# Designing an antibody Fv against a bacterial MORN repeat-containing protein

Target sequence: MDWLWTWSGTYFGYREGDNLWTYDGRHVGRFTGTDVFACDGAYLGELIGDNRLITDRAKLGWRQDGFTPFETRIVYACCADYIGYEMDAGYEDFPAPKALTAKHNRERAARRYRTREQADAAVF

Starting Fv, with each chain numbered sequentially: VH: EVQLQQSGTVLARPGASVKMSCKASGYTFSYSRIHWVKQRPGQGLEWIGTIILSGDSISYNQKFKGKAKLTAVTSASTAYMEVSSLTNEDSAVYYCTRYLIKGGELKDYWGQGTSVTVSS VL: DVLMTQTPLSLPVSLGDQASISCRSSQSLLHSPNETALEWYLQKPGQSPKLLIYKASTRASGVPDRFSGSGSGTDFTLKISRVEAEDLGVYYCFQHPYGWTFGGGTKLEIK

Co-folded model of the target and the binder:
């Protein structure tokens, strides 16, 4: 069980095997390598280093096959927020656990897909 | 250069409230974590809470829930802390601080402190 | 809550002496692989605190190499190999991943 923070330092939850869990016990994503995909298959972000989650805006619109989330677990009250990193160009922070709902994931994926389409269209 | 500029000294009566400010300059405020720390005269440091603006996240030391209220105005690059129902125990210097990893190094930035004195 | 206990509360020294400050936590601060969440801060008279050491033993930028941090688990030590006048003030240990707590402080002062 590996505890995880967002790039800005918000305590997120943990990784167990290839599964991403929130601090409040929700199964919200799966890892493929370092990339993380939501249950509907939308790209959420990626793991950098040992324990930081970030979203690469260039990967908005990436998709995989979805999955059925496991049942909600017992809450773990492990950790507080940690030190944040300066945000790099081309990136945004990983979604906070409270923001991860089925509706939010669909809206976020739709926004990211259009952004990638717009970025691809601006080829020089 | 990053700077945190805090509001000036406050003299207050018991039972009142005080709202102090911490203005950040030299970087984009929306991803900043601003921490608030209390220090009574001749005493040690005590964490009050932390606010991050990009996700509307606020964390409090349980001791200060209901006593302190953290807010921020991102467009003004300013974090605020309100301390309510003032008693002599609230007489202290209140610091805001920010620290983050930049270029592989931990960098810390502190405001100059806001002195609050509560007297009858 | 994690309790942070510093000793001594006051440490009188002569300039040039070696100084040693102890910090003990009520639980282990090894909270992720190979990372110990302990920091040391110095507050000089009339100034805001400043970070000296993070991850138990890593010096912050600009901190002289006469400062060294050591320890693991629950027992930590800050050492100053040759105390200079600019080192005088109050030293605090600090942990953050388990509810943010500072130690009670250690005042380094001239004999």
């Amino acid at each position: 069980m590996d505890w995880l923070w967002t790039w800005s330092g918000t305590y997120f939850g943990y990784r167990e095997g290839d599964n991403l869990w929130t601090y409040d016990g929700r199964h919200v994503g799966r890892f493929t390598g370092t990339d993380v995909f939501a249950c509907d298959g939308a790209y959420l972000g990626e793991l950098i280093g040992d324990n930081r989650l970030i979203t690469d805006r260039a990967k908005l619109g990436w998709r995989q096959d979805g999955f059925t989330p496991f049942e909600t677990r017992i809450v773990y009250a492990c950790c507080a927020d940690y030190i944040g990193y300066e945000m790099d160009a081309g990136y945004e922070d990983f979604p906070a656990p409270k923001a991860l709902t089925a509706k939010h994931n669909r809206e976020r994926a739709a926004r990211r897909y259009r952004t990638r389409e717009q970025a691809d269209a601006a080829v020089f | 250069e990053v700077q945190l500029q805090q509001s000036g000294t406050v003299l207050a009566r018991p039972g009142a409230s005080v709202k102090m400010s911490c203005k950040a300059s030299g970087y984009t405020f929306s991803y900043s974590r601003i921490h608030w720390v209390k220090q009574r005269p001749g005493q040690g440091l005590e964490w009050i809470g932390t606010i991050i603006l990009s996700g509307d996240s606020i964390s409090y030391n349980q001791k200060f829930k209901g006593k302190a209220k953290l807010t921020a105005v991102t467009s003004a690059s300013t974090a605020y802390m309100e301390v309510s129902s003032l008693t002599n125990e609230d007489s202290a210097v209140y610091y805001c601080t920010r620290y983050l990893i930049k270029g592989g190094e931990l960098k810390d930035y502190w405001g100059q402190g806001t002195s609050v004195t509560v007297s009858s | 809550d994690v309790l942070m206990t510093q000793t001594p509360l006051s440490l009188p020294v002569s300039l040039g002496d070696q100084a040693s400050i102890s910090c003990r936590s009520s639980q282990s601060l090894l909270h992720s692989p190979n990372e110990t969440a302990l920091e040391w801060y110095l507050q000089k008279p009339g100034q805001s605190p400043k970070l000296l050491i993070y991850k138990a033993s890593t010096r912050a930028s600009g901190v002289p190499d006469r400062f060294s941090g050591s320890g693991s688990g629950t027992d930590f030590t800050l050492k100053i190999s040759r105390v200079e006048a600019e080192d005088l003030g109050v030293y605090y240990c600090f942990q953050h991943p388990y509810g943010w707590t500072f130690g009670g402080g250690t005042k380094l002062e001239i004999k």

All structures and binding effects here are computed rather than measured, and they may be mistaken.

## 1. VH S59L

VH S59, in CDR-H2, only grazes target D81. Is S59L likely to strengthen binding?

No, it probably weakens it greatly, and the starting design remains the incumbent. The mutant has no reliable modelled pose, so its contacts are unknown. A larger, nonpolar side chain may fit poorly beside the charged aspartate.

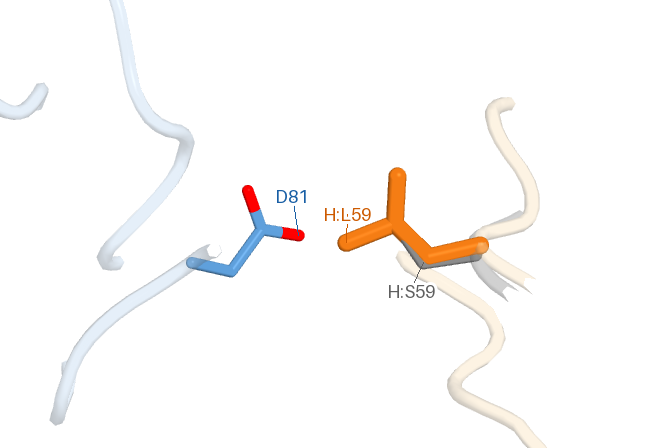
VH S59L near target D81, with the mutant laid onto the earlier pose, the old side chain gray, the new one orange and target residues blue. In every panel, a dashed line is a polar contact in that particular model; only those that persist from model to model count as bonds in the text.

## 2. VL E35S, P97G and Y98M

VL E35 hydrogen-bonds to target Y82, VL P97 shares a backbone hydrogen bond with target A80, and VL Y98 brushes target C78. After these substitutions, does the Fv bind more or less avidly?

Far less avidly, the prediction suggests. No dependable placement emerges. Serine may be too short to reach target Y82, and glycine may loosen CDR-L3, but the effects cannot be separated.

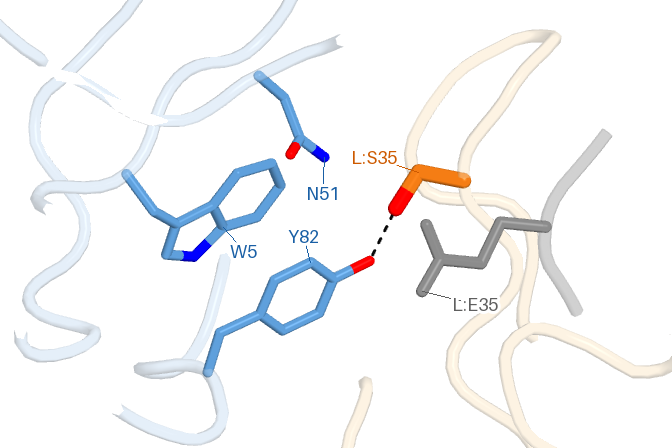
VL E35S with target W5, N51 and Y82.

## 3. VH R33Y

VH R33, in CDR-H1, lies against target S8, G9 and D81. It hydrogen-bonds to target T10 and the S8 backbone, and forms a salt bridge with D81. Is the R33Y mutant's predicted binding stronger or weaker?

Much weaker, and its position on the target is uncertain. Tyrosine has neither the positive charge nor the several hydrogen-bond donors of arginine, so it probably cannot hold this polar patch together.

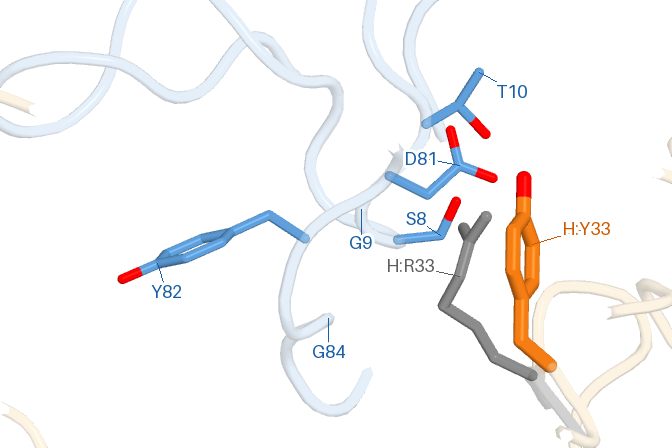
VH R33Y laid onto the earlier pose, with target S8, G9, T10, D81, Y82 and G84.

## 4. VH L100Y and K102G

VH L100 and K102, in CDR-H3, both rest against target E86. Is this mutant predicted to bind less well than the incumbent?

Yes, less well, with no trustworthy pose. Glycine removes a positive charge beside the glutamate, and tyrosine adds bulk. Either could explain the decline.

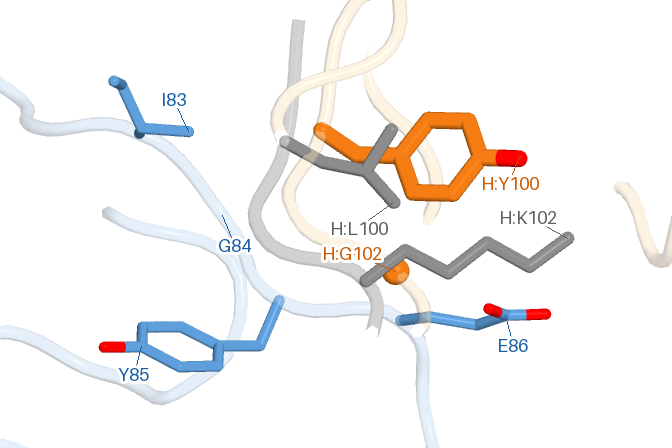
VH L100Y and K102G with target I83, G84, Y85 and E86.

## 5. VH I52L and VL P97R

VH I52 lightly touches target S8 and T10, while VL P97 makes its backbone hydrogen bond with target A80. Is this pair of substitutions an upgrade?

Yes, a predicted upgrade, and the mutant becomes the incumbent. VH L52 settles against target S8, and nearby VH S57 now contacts and hydrogen-bonds to target T10. VL R97 loses the backbone bond and only skims target C79 and A80. A better seating of CDR-H2 may outweigh that loss, though neither substitution is tested alone.

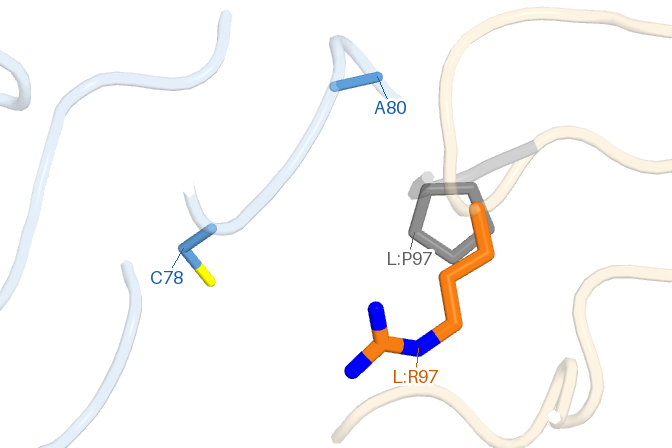
VL P97R with target C78 and A80.

## 6. VL H31L, P33D and W100F

VL H31 lies against target W5 and Y82, VL P33 has no lasting target contact, and VL W100 rests on target D81. Would these substitutions hurt how the Fv sticks?

No, they are expected to help, and all three carry forward. VL L31 keeps only the target Y82 contact, and VL D33 grazes target D50. VL F100 reaches both target D81 and Y82, while VL H96 leaves Y82. VL S32 also gains a hydrogen bond to target N51. That bond and the nonpolar packing around the tyrosine plausibly contribute, but the credit belongs to the set.

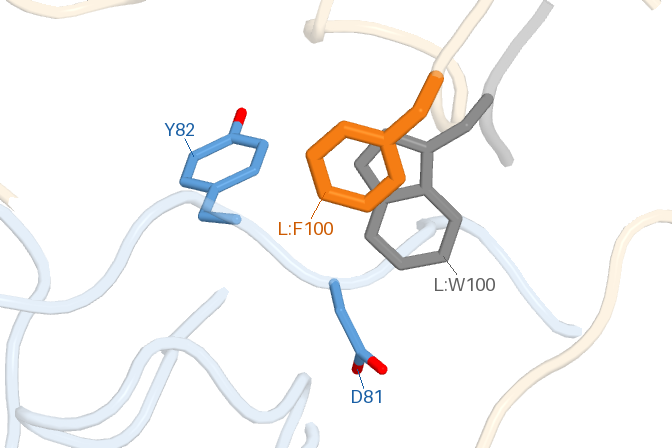
VL W100F with target D81 and Y82.

## 7. VH K102Y and VL R97F

In the incumbent, VH K102 lies against target E86 and forms a salt bridge with it, while VL R97 just brushes target Y82. Is this pair likely to strengthen binding?

No, it probably weakens it severely. The pose shifts, and VH Y102 keeps no stable target contact. VL F97 packs against target W3, C78 and C79, and VH F29 gains contact with target E86 and M87, including a backbone hydrogen bond to E86. However, VH S57 stops packing against target T10, and VH I101 loses both target I83 and its backbone bond with target G84. The new contacts apparently cannot repay these losses and the missing salt bridge.

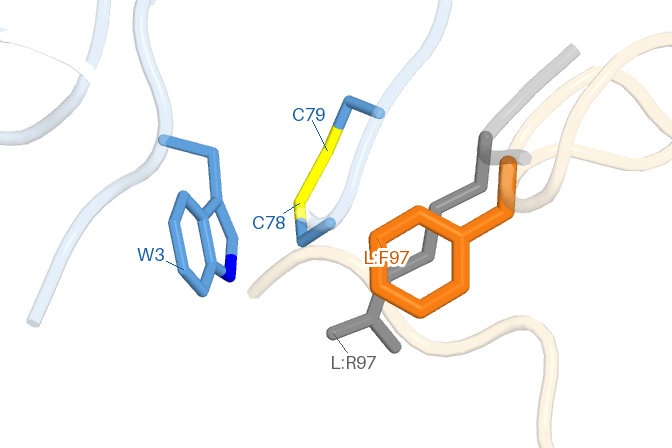
VL R97F with target W3, C78 and C79, the old binder laid onto the new pose.

## 8. VH Y31F, L52V and Y99Q

VH Y31 contacts target M87, E92 and D93, VH L52 rests on target S8, and VH Y99 lies against target I83. Does the mutant bind more or less avidly?

Much less avidly, by prediction, and its binding arrangement is unresolved. The substitutions remove a hydroxyl near acidic residues, shorten a nonpolar side chain and replace a ring with a polar amide beside target I83. Any of these might be costly.

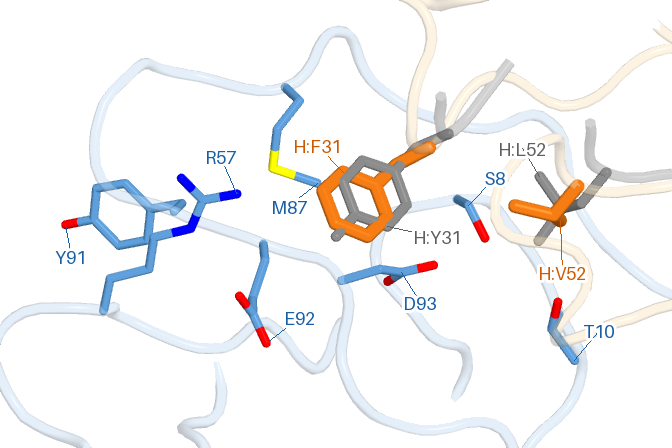
VH Y31F and L52V with target S8, T10, R57, M87, Y91, E92 and D93.

## 9. VH I101L, VH L106P and VL F100Y

VH I101 packs against target I83 and Y85, and its backbone hydrogen-bonds to those of target G84 and E86. VH L106 also contacts target I83, and VL F100 contacts target D81 and Y82. Is the mutant's computed binding stronger or weaker?

Weaker by a wide margin, with no credible pose. Leucine branches differently from isoleucine, proline constrains the loop, and tyrosine brings a hydroxyl into a packed site. These may disturb the fit around target I83, separately or together.

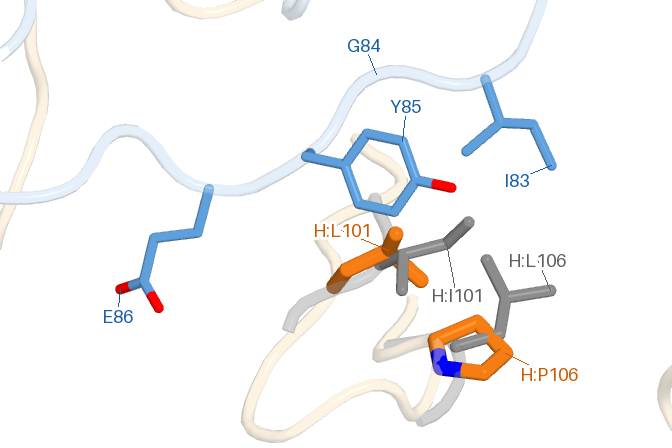
VH I101L and L106P laid onto the earlier pose, with target I83, G84, Y85 and E86.

## 10. VH S57W, VH K102E and VL G99Y

VH S57 touches and hydrogen-bonds to target T10, VH K102 pairs with target E86, and VL G99 grazes target A80. Is this mutant expected to bind less well than the incumbent?

Yes, far less well, and it cannot be placed with confidence. VH E102 would probably repel target E86, while large rings may crowd the spaces that serine and glycine occupy.

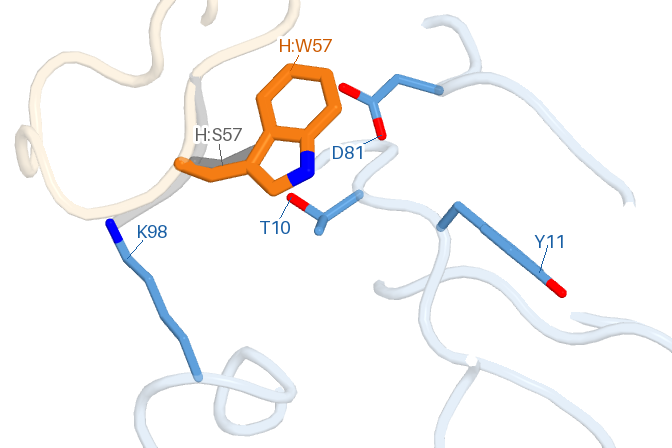
VH S57W laid onto the earlier pose, with target T10, Y11, D81 and K98.

## 11. VL S32Y

VL S32, in CDR-L1, hydrogen-bonds to target N51. Is S32Y an upgrade?

No, a predicted downgrade. The bond disappears, and VL Y32 only brushes target W3, W5 and N51. Tyrosine keeps a hydroxyl but holds it much farther from the backbone, probably too far out to stand in for serine.

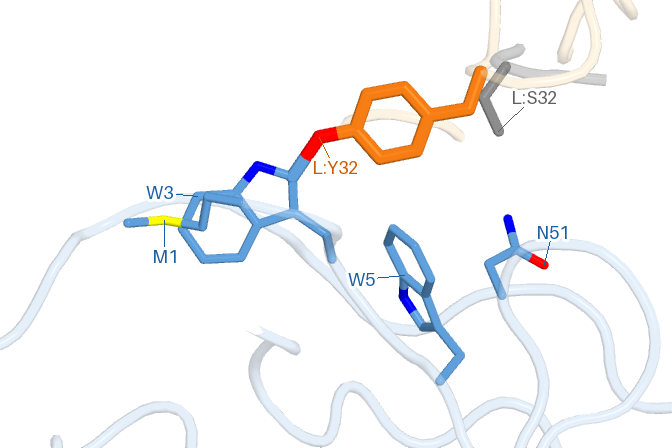
VL S32Y with target M1, W3, W5 and N51.

## 12. VH L106F

VH L106, in CDR-H3, rests against target I83. Would L106F hurt how the Fv sticks?

No, it should help, according to the prediction, and the mutant becomes the incumbent. VH F106 retains the target I83 contact. VL F100 now reaches I83 too, and VH L100 gains target Y85, although VH L52 eases away from target S8. The broader ring probably completes a nonpolar enclosure around the target isoleucine.

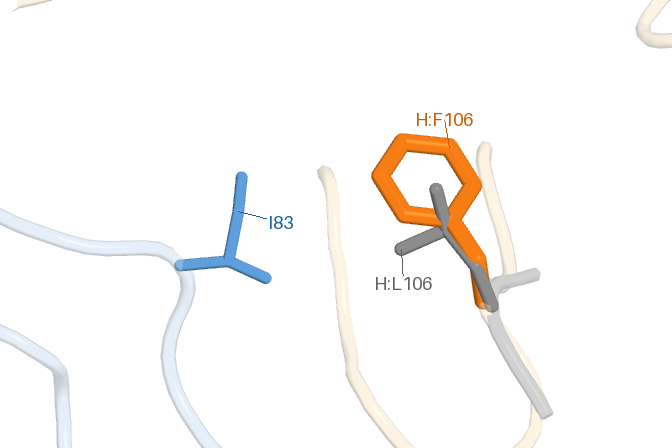
VH L106F with target I83.

## 13. VH S59Y and VL D33F

VH S59 now hydrogen-bonds to target D81, and VL D33 lightly touches target D50 and Y85. Is this pair likely to strengthen binding?

No, it probably weakens it sharply, and no convincing pose results. Together with VH S59L, this suggests that the position beside target D81 suits a small polar residue, although VL D33F may share the blame.

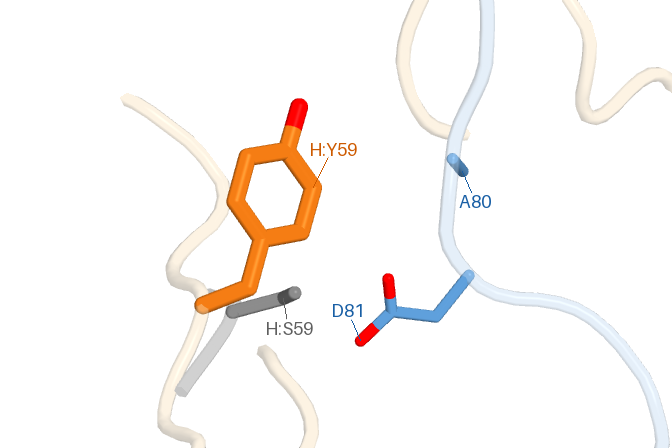
VH S59Y with target A80 and D81.

## 14. VH I101F

VH I101 sits against target I83 and Y85 and makes backbone hydrogen bonds with target G84 and E86. After I101F, does the Fv bind more or less avidly?

Far less avidly, the model suggests, and the pose becomes uncertain. Phenylalanine is also nonpolar, so shape is the likely problem: its ring may prevent the two backbones from lying close enough to pair.

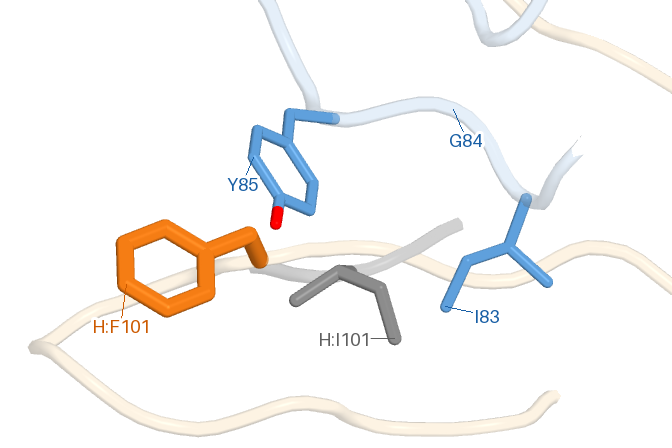
VH I101F with target I83, G84 and Y85.

## 15. VH I101S, VL G99W and VL F100M

VH I101 holds the target's I83 to E86 stretch, VL G99 skims target A80, and VL F100 contacts target D81, Y82 and I83. Is the mutant's predicted binding stronger or weaker?

Very much weaker, without a reliable placement. Serine offers little nonpolar surface, tryptophan needs far more room than glycine, and methionine lacks a flat ring. The causes are entangled, but the result fits a preference for isoleucine's shape at VH 101.

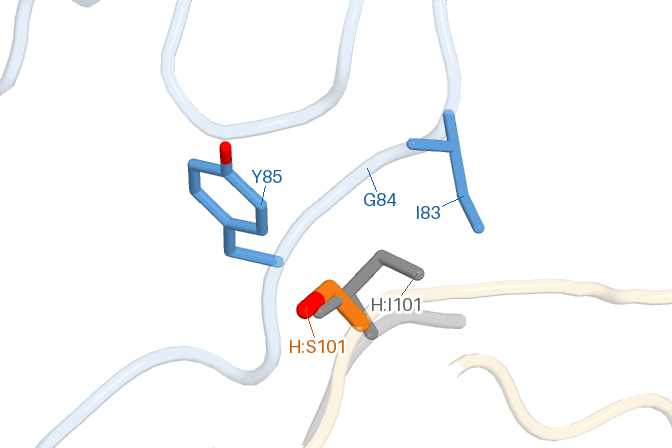
VH I101S with target I83, G84 and Y85.

## 16. VH L52R, VL S32V and VL G99N

VH L52 grazes target S8, T10 and D93, VL S32 hydrogen-bonds to target N51, and VL G99 brushes target A80. Is this mutant predicted to bind less well than the incumbent?

Yes, much less well. VH R52 gains a hydrogen bond to target T10 and a salt bridge with target D93. VL V32 lies against target W5, N51 and Y82, with a backbone hydrogen bond to Y82, and VL N99 still only brushes target A80. Meanwhile the bond to target N51 disappears, VH S57 loses target T10, and VH S59 loses its bond to target D81. The serine bonds may be worth more than their replacements, but the contacts do not fully explain so large a drop.

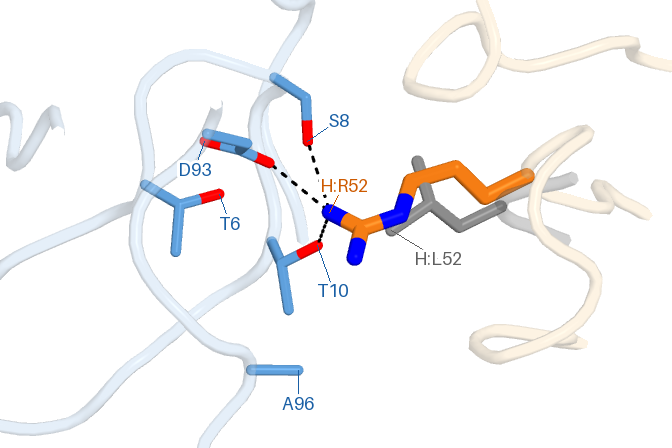
VH L52R with target T6, S8, T10, D93 and A96.

## 17. VH L52V and S57D

VH L52 lightly touches target S8, T10 and D93, while VH S57 contacts and hydrogen-bonds to target T10. Is this pair an upgrade?

No, it is computed to be a downgrade. VH V52 still grazes target S8 and T10. VH D57 keeps the serine's contacts but brings a negative charge close to target D81, and VH L100 loses target Y85. Repulsion is a plausible cause, though the shorter valine may also matter.

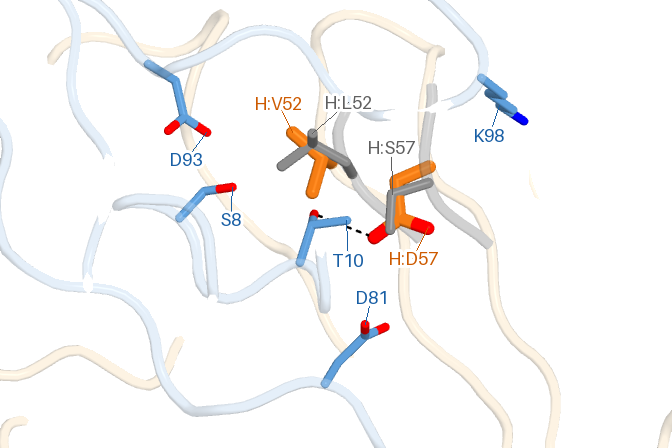
VH S57D and L52V with target S8, T10, D81, D93 and K98.

## What the predictions favor

The best design overall is mutant 12, which carries VH I52L and L106F with VL H31L, P33D, P97R and W100F. It is predicted to bind far better than the starting Fv, and its interface is modelled with confidence.

Final sequence: VH: EVQLQQSGTVLARPGASVKMSCKASGYTFSYSRIHWVKQRPGQGLEWIGTILLSGDSISYNQKFKGKAKLTAVTSASTAYMEVSSLTNEDSAVYYCTRYLIKGGEFKDYWGQGTSVTVSS VL: DVLMTQTPLSLPVSLGDQASISCRSSQSLLLSDNETALEWYLQKPGQSPKLLIYKASTRASGVPDRFSGSGSGTDFTLKISRVEAEDLGVYYCFQHRYGFTFGGGTKLEIK

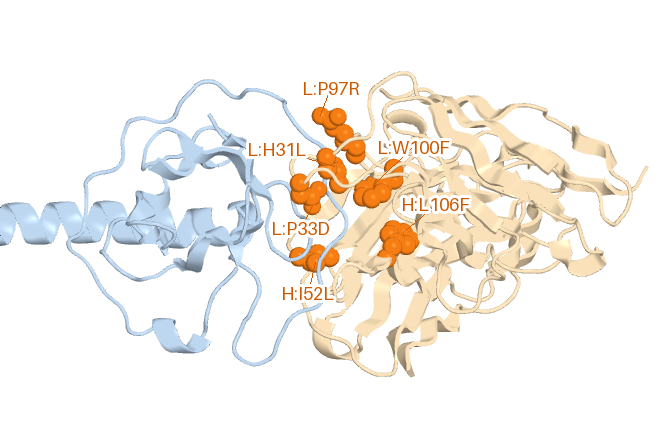
The final complex, with the target pale blue, the binder pale orange and side chains that differ from the start as orange spheres.

The predictions favor a nonpolar, largely aromatic enclosure for target I83, supplied by VH Y99, I101 and F106 and VL H96 and F100. VL L31 and F100 cover the neighboring target Y82. Isoleucine appears best at VH 101, where the backbone pairs with target G84 and E86. Alongside it, VH L100 lies against target Y85 and E86, and VH Y31 against target M87 and D93.

Around this core, the predictions favor positive charges at VH R33 and K102, facing target D81 and E86, with R33 also bonding to target S8 and T10. Small hydroxyl side chains suit VH 57, VH 59 and VL 32, which bond to target T10, D81 and N51 respectively.

The changes to avoid are bulk at those serines or at VH 101, loss of either positive charge, and negative charge near target D81 or E86. Enlarging VL G99 also looks risky, though it is only tried alongside other substitutions. New contacts are unlikely to pay when they displace this polar network or the backbone pairing of CDR-H3.